Side-chain changes in a minibinder against a DUF488 protein

The starting design is a 64-residue, three-helix minibinder that lies against a largely helical patch of a DUF488 domain-containing protein from Corynebacterium. Every structure and every effect on binding described here is computed, not measured.

Target sequence: MSDMKLFTVGYSKKSAEEFFDLLRDNGVKRVVDIRRHNTNQLAGFTKQDDLAWFLDVIVGIDYEHVLELAPSEELMHAYRKEGLPFDEFAEKLRKQFDDRKMPTKATFDCAALLCSEADPSTCHRLVAAEYLAEKWSGVEVIHL

Starting design: QKTEKEDREYLDSIFDFLSFVIDRIGLDLMNKALKRLYKNAEEEIKEGALKTFMEVYDSWLRRQ

Folding the sequences together gives this model.
């Protein structure tokens, strides 16, 4: 039996009902925001300060912004604008993580790593979740 | 670059979210939610868009 669950979630193409209910119904206790830029939004509830407030009042879920799990500006540009393949992006991102001081394992217990993309398979949250699951034993990754 | 159509679509999503907020936490916190959403809309839509915000808000109120 794993000793912790680590979720991932994206907000694109979800209604507010889908997004908040998905987190609550899966027992998520904290949203860990790994977006490098979380102050510009297509939807009104995903801006950092407002998202924290809405998570608390709607579903009673904590919020933390963890830049240590976000790609650098340069790496993000290379992937999104210059055609860097995902596997090369992932390799470079893991090297960036290696150079950073990560929050403790307790931060991620029943946490959902948040980014914008609907599909985790091409999102940096996939890399982050796998990195953390390799770093610590007993982690079950669940993509919501 | 943003058009009036894009601003209206953004505002529609804001009021759809407000309807969801009322459904889940009731009217007691509606004013706090509205203030947050208004501030975000003010930052995201073009100067002079307050009229558009109020028109969408009035329409939404009539449907509640």

The binder's first helix sets Phe17 and Phe20 against a hydrophobic surface that includes the target's Ala16, Phe20 and Ile58. Its second helix crosses target Asp50, Trp53 and Phe54, and its third reaches target Lys47. Each step mutates the running best, initially this design, and is carried forward only if predicted binding improves.

What happens with K32F+R36F, where both original second-helix residues rest on target Trp53 and Arg36 also forms a salt bridge with target Asp50? Predicted affinity falls. The variant cannot be placed reliably, so contacts do not explain the loss.

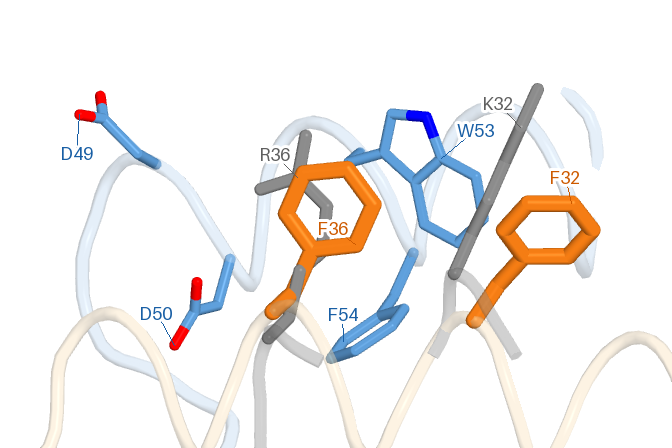
K32F and R36F near target Asp49, Asp50, Trp53 and Phe54, with old side chains gray, new ones orange and target residues blue. The close-ups each come from a single predicted structure, whose polar contacts are dashed; the text follows the consensus of the predictions, so the two can differ.

How does A33S+R36Q fare, altering that same arginine and the alanine lying against target Trp53 and Phe54? It is predicted to impair binding, and its placement is uncertain. A polar serine may suit those aromatic rings poorly, though this step cannot separate the mutations.

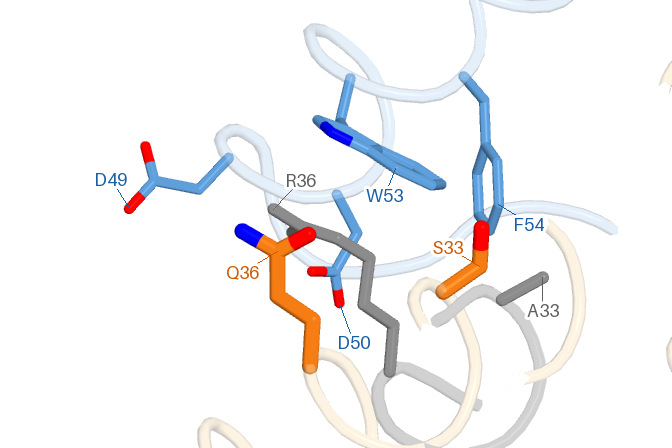
A33S and R36Q beside target Asp50, Trp53 and Phe54.

Binder Tyr10 grazes target Gln41, Leu42 and Gly44, while binder Glu44 just reaches that glutamine, so what does Y10E+E44K do? Predicted affinity is lower. No dependable arrangement emerges to show which change matters.

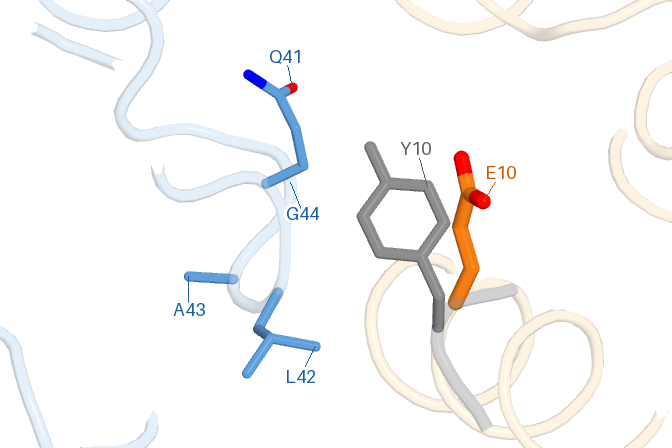
Y10E beside target Gln41, Leu42, Ala43 and Gly44.

What of K32W+N40Q, replacing the lysine on target Trp53 and the asparagine that hydrogen-bonds to target Asp50 and the Gly44 backbone? The pair is predicted to be damaging. The new contacts are unresolved, but a longer amide might misalign those hydrogen bonds.

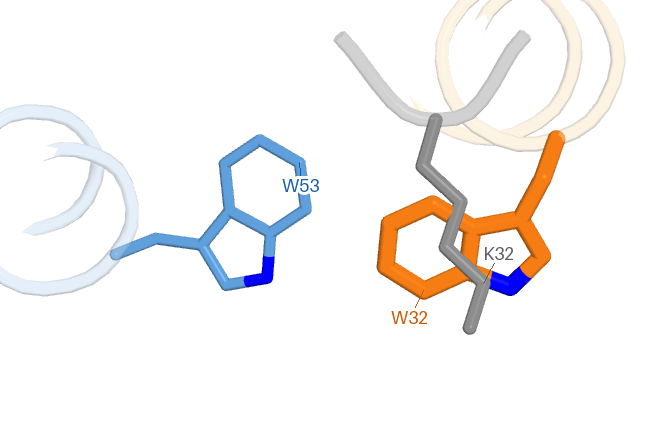
K32W near target Trp53, with the variant overlaid on the earlier design's pose.

Binder Ala33 meets target Trp53 and Phe54, and binder Glu43 pairs with target Lys47, so how does A33F+E43D compare? Predicted affinity falls, with no trustworthy model of the complex. Phenylalanine may crowd the rings, or the shorter aspartate may fall short of the lysine.

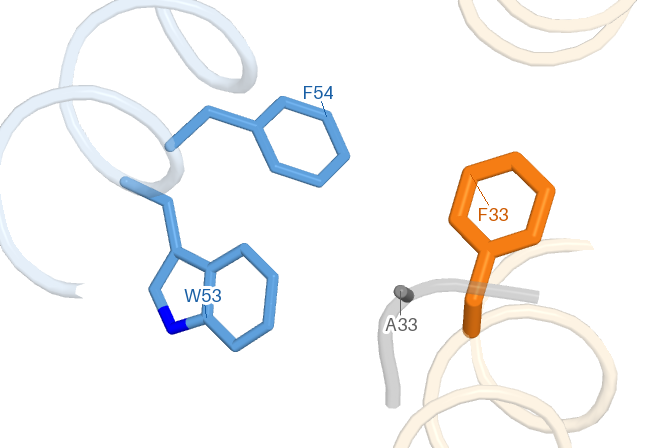
A33F near target Trp53 and Phe54, with the variant overlaid on the earlier design's pose.

What does Y10E do alone, given this first-helix tyrosine's light contact with the target loop around Gln41? It is predicted to impair binding. The binder's position is again uncertain, but the result suggests that the ring matters more than its slight contact implies, or that a negative charge is unwelcome here.

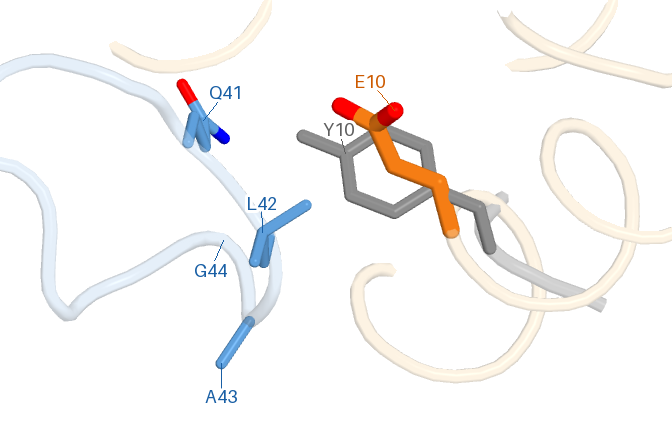
Y10E alongside the target's Gln41 to Gly44.

Binder Phe17 nestles among target Ala16, Phe20, Phe45, Phe54 and Ile58, so what follows from F17M? Predicted affinity is lower, and methionine's contacts cannot be assigned. Although still hydrophobic, a flexible chain probably fills this aromatic pocket less well than a rigid ring.

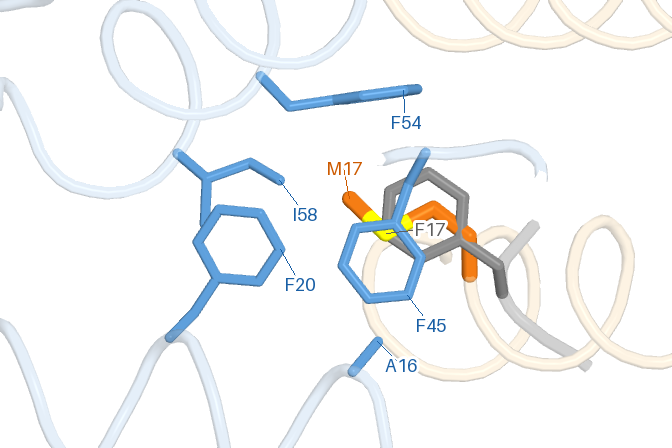
F17M among target Ala16, Phe20, Phe45, Phe54 and Ile58.

How does R36Q fare alone, removing the arginine that lies on target Trp53 and pairs with target Asp50? Predicted affinity rises sharply, and this becomes the running best. Binder Gln36 hydrogen-bonds to target Asp50 and fits against target Trp53 and Phe54. The binder also shifts: its Glu6 meets target Leu42, its Tyr10 settles on target Gly44, and its Ser13 hydrogen-bonds to the target's Phe45 backbone, while its Val21, Arg24 and Ile25 give up some hydrophobic contact. The shorter, neutral side chain plausibly permits a better overall seating. By comparison, A33S appears responsible for the loss in A33S+R36Q.

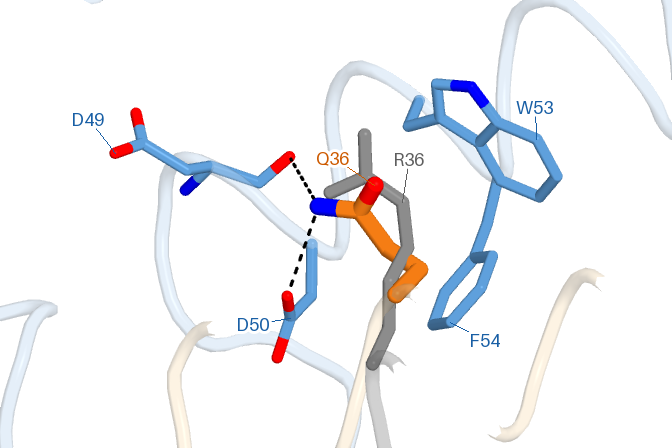
R36Q beside target Asp49, Asp50, Trp53 and Phe54.

With binder Lys2 now against target Gln41 and binder Leu29 against target Trp53, what does K2L+L29V do? It is predicted to be damaging. Binder Leu2 makes no lasting contact, and Val29 only brushes target Val57. Hydrogen bonds to target Gln41 appear elsewhere, but binder Ser13 loses its bond and binder Leu37 leaves target Asp50, losses that may outweigh the gains.

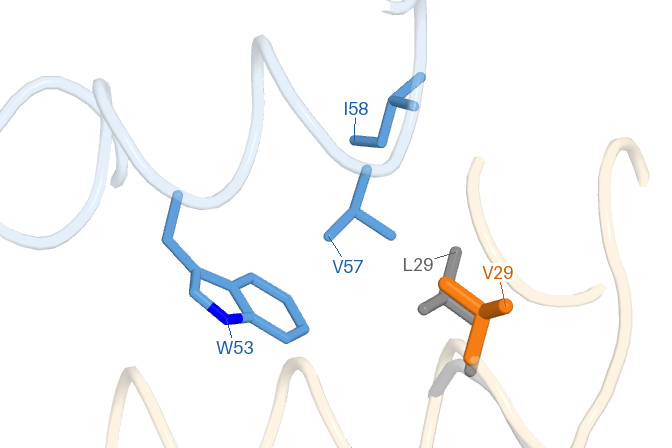
L29V near target Trp53, Val57 and Ile58.

Binder Asn40 hydrogen-bonds to target Asp50 and, through its backbone, to target Lys47, so what is the effect of N40R? Predicted affinity falls steeply, leaving no reliable pose. Arginine could in principle pair with the aspartate, but it is probably too long for this site, and the nearby lysine may repel it.

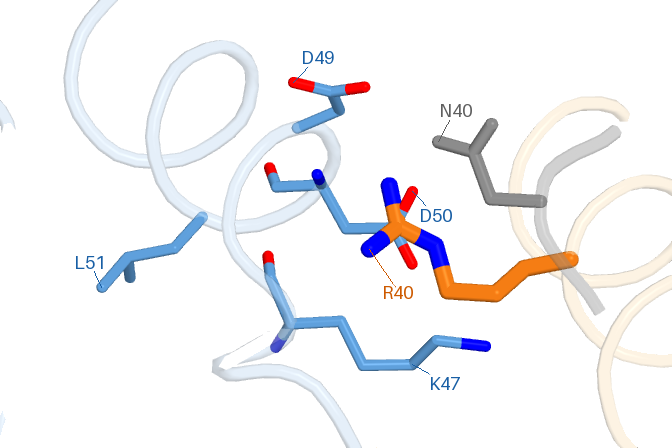
N40R near target Lys47, Asp49 and Asp50, with the variant overlaid on the earlier design's pose.

What about F17Q+K32R, changing the phenylalanine in the hydrophobic pocket and the lysine on target Trp53? Predicted affinity is much lower, and the complex is poorly defined. A polar amide in that pocket is the likelier cause, in keeping with F17M, though neither mutation is tested alone.

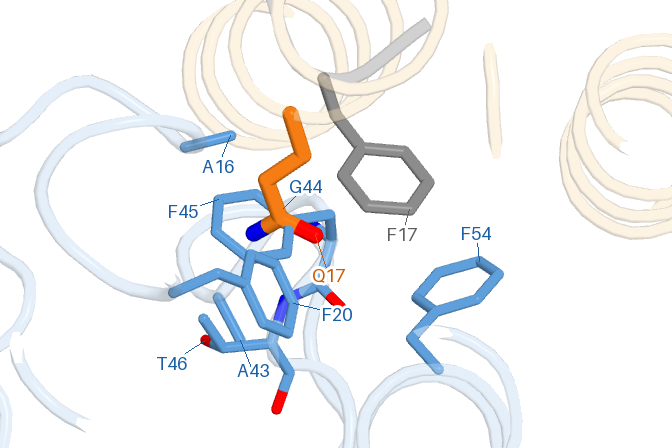
F17Q near target Ala16, Phe20, Phe45 and Phe54, with the variant overlaid on the earlier design's pose.

Binder Tyr10 now rests on target Gln41 and Gly44, and binder Arg24 forms salt bridges with target Glu17 and Asp21, so how does Y10T+R24H fare? It is predicted to impair binding severely. No clear geometry emerges, but threonine offers less surface than tyrosine, and a short, mostly neutral histidine is unlikely to sustain the salt bridges.

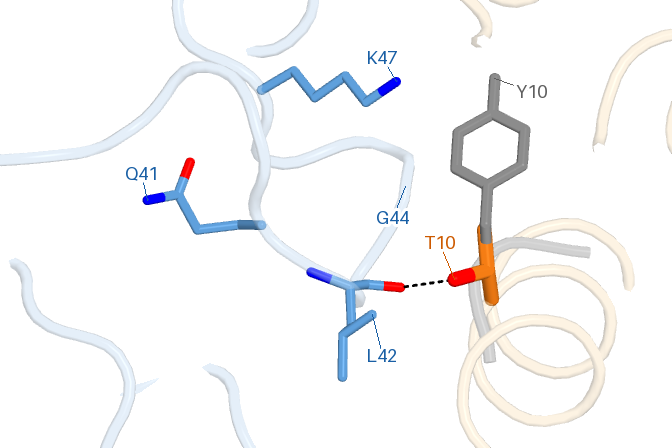
Y10T near target Gln41, Leu42, Gly44 and Lys47.

What comes of S13A+K32I, replacing the serine bonded to the target's Phe45 backbone and the lysine on target Trp53? Predicted affinity falls a long way. Binder Ile32 still touches the tryptophan, but Ala13 has no stable partner. Elsewhere, binder Leu37 leaves target Asp50, and the binder's Glu42 backbone bonds to target Gln41. The missing serine hydroxyl is a plausible cause, although K32I may contribute.

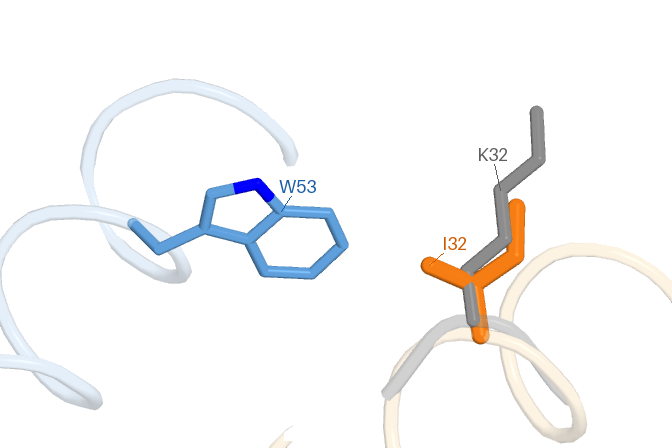
K32I against target Trp53.

How does N40H+L61K compare, altering the asparagine at target Asp50 and Lys47 and a third-helix leucine with no regular target contact? Predicted affinity is lower. Binder His40 keeps the hydrogen bonds and adds contact with target Asp49, while binder Lys61 stays unengaged. These contacts do not explain the decline.

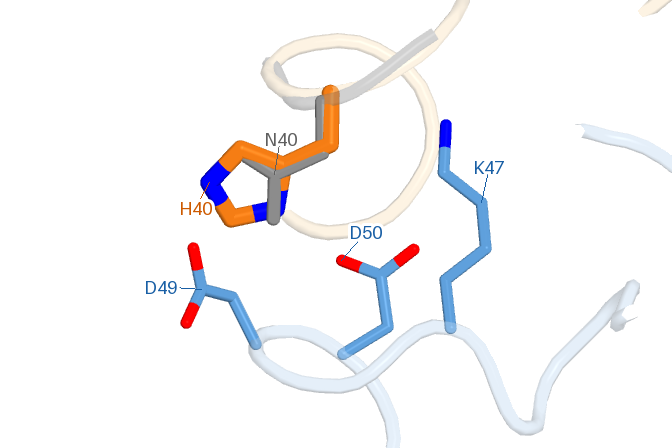
N40H beside target Lys47, Asp49 and Asp50.

Binder Ile25 lies on target Ile58, and binder Ile45 skims target Gln41, so what does I25Y+I45S do? It is predicted to improve binding, and both mutations join R36Q in the running best. Tyr25, in the binder's first helix, keeps the contact with target Ile58, while Ser45, in its third, hydrogen-bonds to target Gln41. A small polar partner may suit that glutamine better, and the ring may offer broader packing, but their contributions cannot be separated.

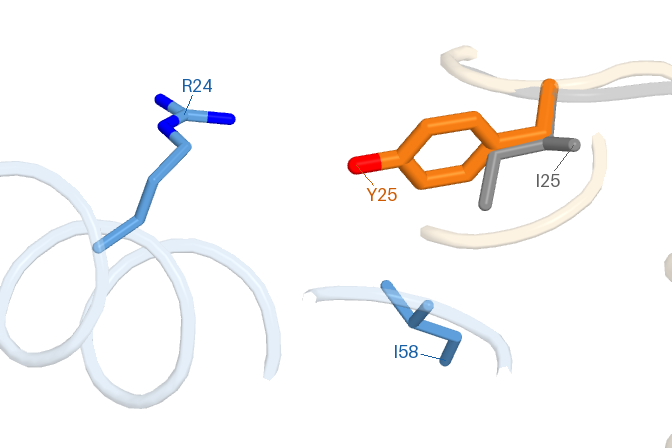
I25Y near target Arg24 and Ile58.

What does Y10E do in this background, where the tyrosine lies against target Gln41 and Gly44? Predicted affinity is far lower. Binder Glu10 retains only the glutamine contact, binder Glu6 and Glu9 leave target Leu42, and binder Ser13 loses its hydrogen bond. The ring seems to help hold this stretch of helix against the target loop.

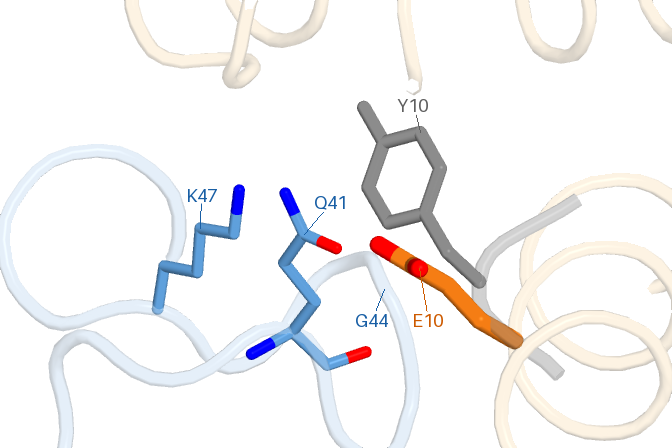
Y10E near target Gln41, Gly44 and Lys47.

And Y10E+L27V, changing that loop-facing tyrosine along with a second-helix leucine that has no persistent target contact? The pair is predicted to be highly damaging. Binder Glu10 touches target Leu42 instead, Val27 remains unengaged, and Ser13 again loses its bond to the target. Y10E alone could account for a loss this large.

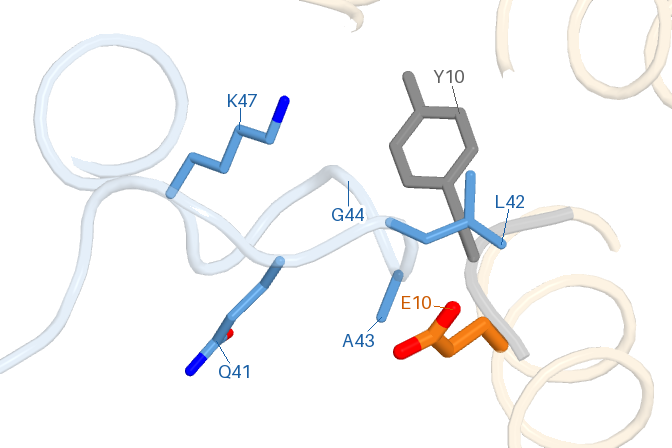
Y10E beside target Gln41, Leu42, Gly44 and Lys47.

How does Y10E+R24K fare, replacing the same tyrosine and the arginine that bridges target Glu17 and Asp21? Predicted affinity falls sharply. Binder Glu10 touches target Leu42 and forms a salt bridge with target Lys47, while binder Lys24 keeps only the bridge to target Asp21. Binder Ser13 switches to the target's Gly44 backbone, and binder Asn40 loses its bond to target Lys47. The new charge pair apparently cannot make up for these disruptions.

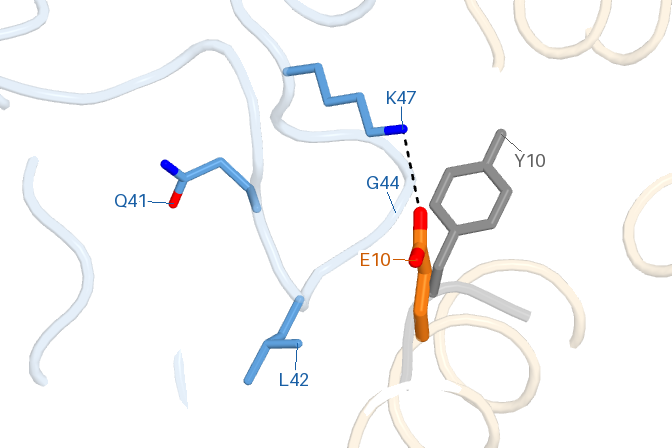
Y10E with target Gln41, Leu42, Gly44 and Lys47.

Binder Glu9 leans on target Leu42, and binder Arg24 makes its salt bridges close to the target's own positively charged Arg24, so what does E9R+R24Q do? It is predicted to impair binding. Binder Arg9 keeps the leucine contact, but Gln24 scarcely reaches target Glu17. Losing the salt bridges probably costs more than relieving the repulsion gains, though the charge reversal in E9R may also matter.

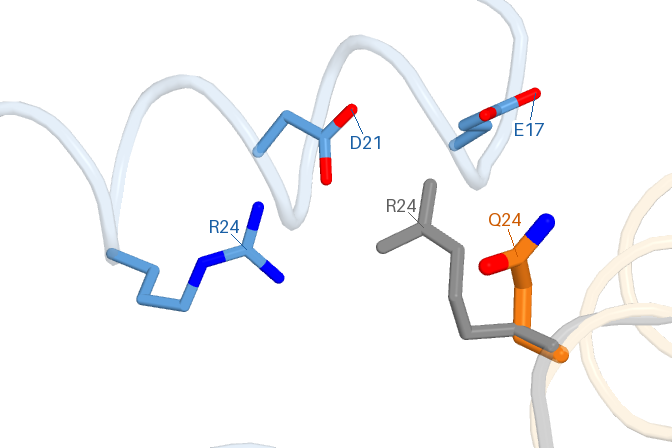
R24Q near target Glu17, Asp21 and Arg24.

The best design overall carries I25Y+R36Q+I45S, and its predicted affinity is far higher than the starting design's, with a confidently modelled interface.

Final design: QKTEKEDREYLDSIFDFLSFVIDRYGLDLMNKALKQLYKNAEEESKEGALKTFMEVYDSWLRRQ

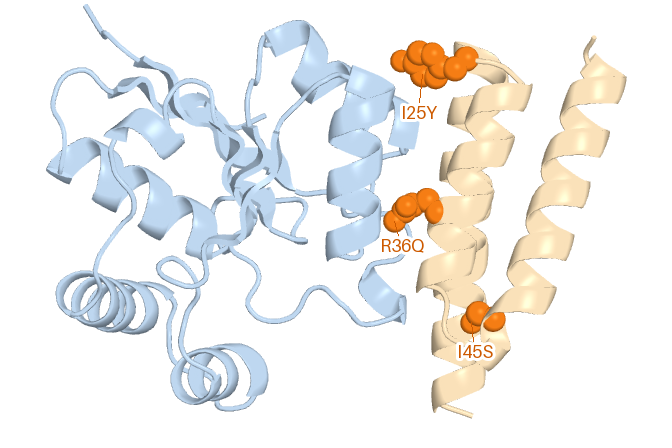
The final complex, with the target pale blue, the binder pale orange and the side chains that differ from the start shown as orange spheres.

The predictions favor an aromatic center, with binder Phe17 in the pocket lined by target Phe20, Phe45 and Phe54, and binder Phe20 and Tyr25 against target Ile58. Along the target loop from Gln41 to Phe45, they favor tyrosine at binder position 10 and, on evidence from paired mutations, small hydrogen-bonding serines at 13 and 45. Around target Asp50 they prefer neutral amides, the binder's Gln36 and Asn40, while arginine at binder position 24 appears suited to spanning target Glu17 and Asp21.

They disfavor glutamate at binder position 10, loss of the ring at 17, arginine at 36, larger side chains at 40 and, more tentatively, a polar or bulky replacement for binder Ala33. On this surface, a possible salt bridge is expected to help only when the side chain's size and shape also let its neighbors sit well.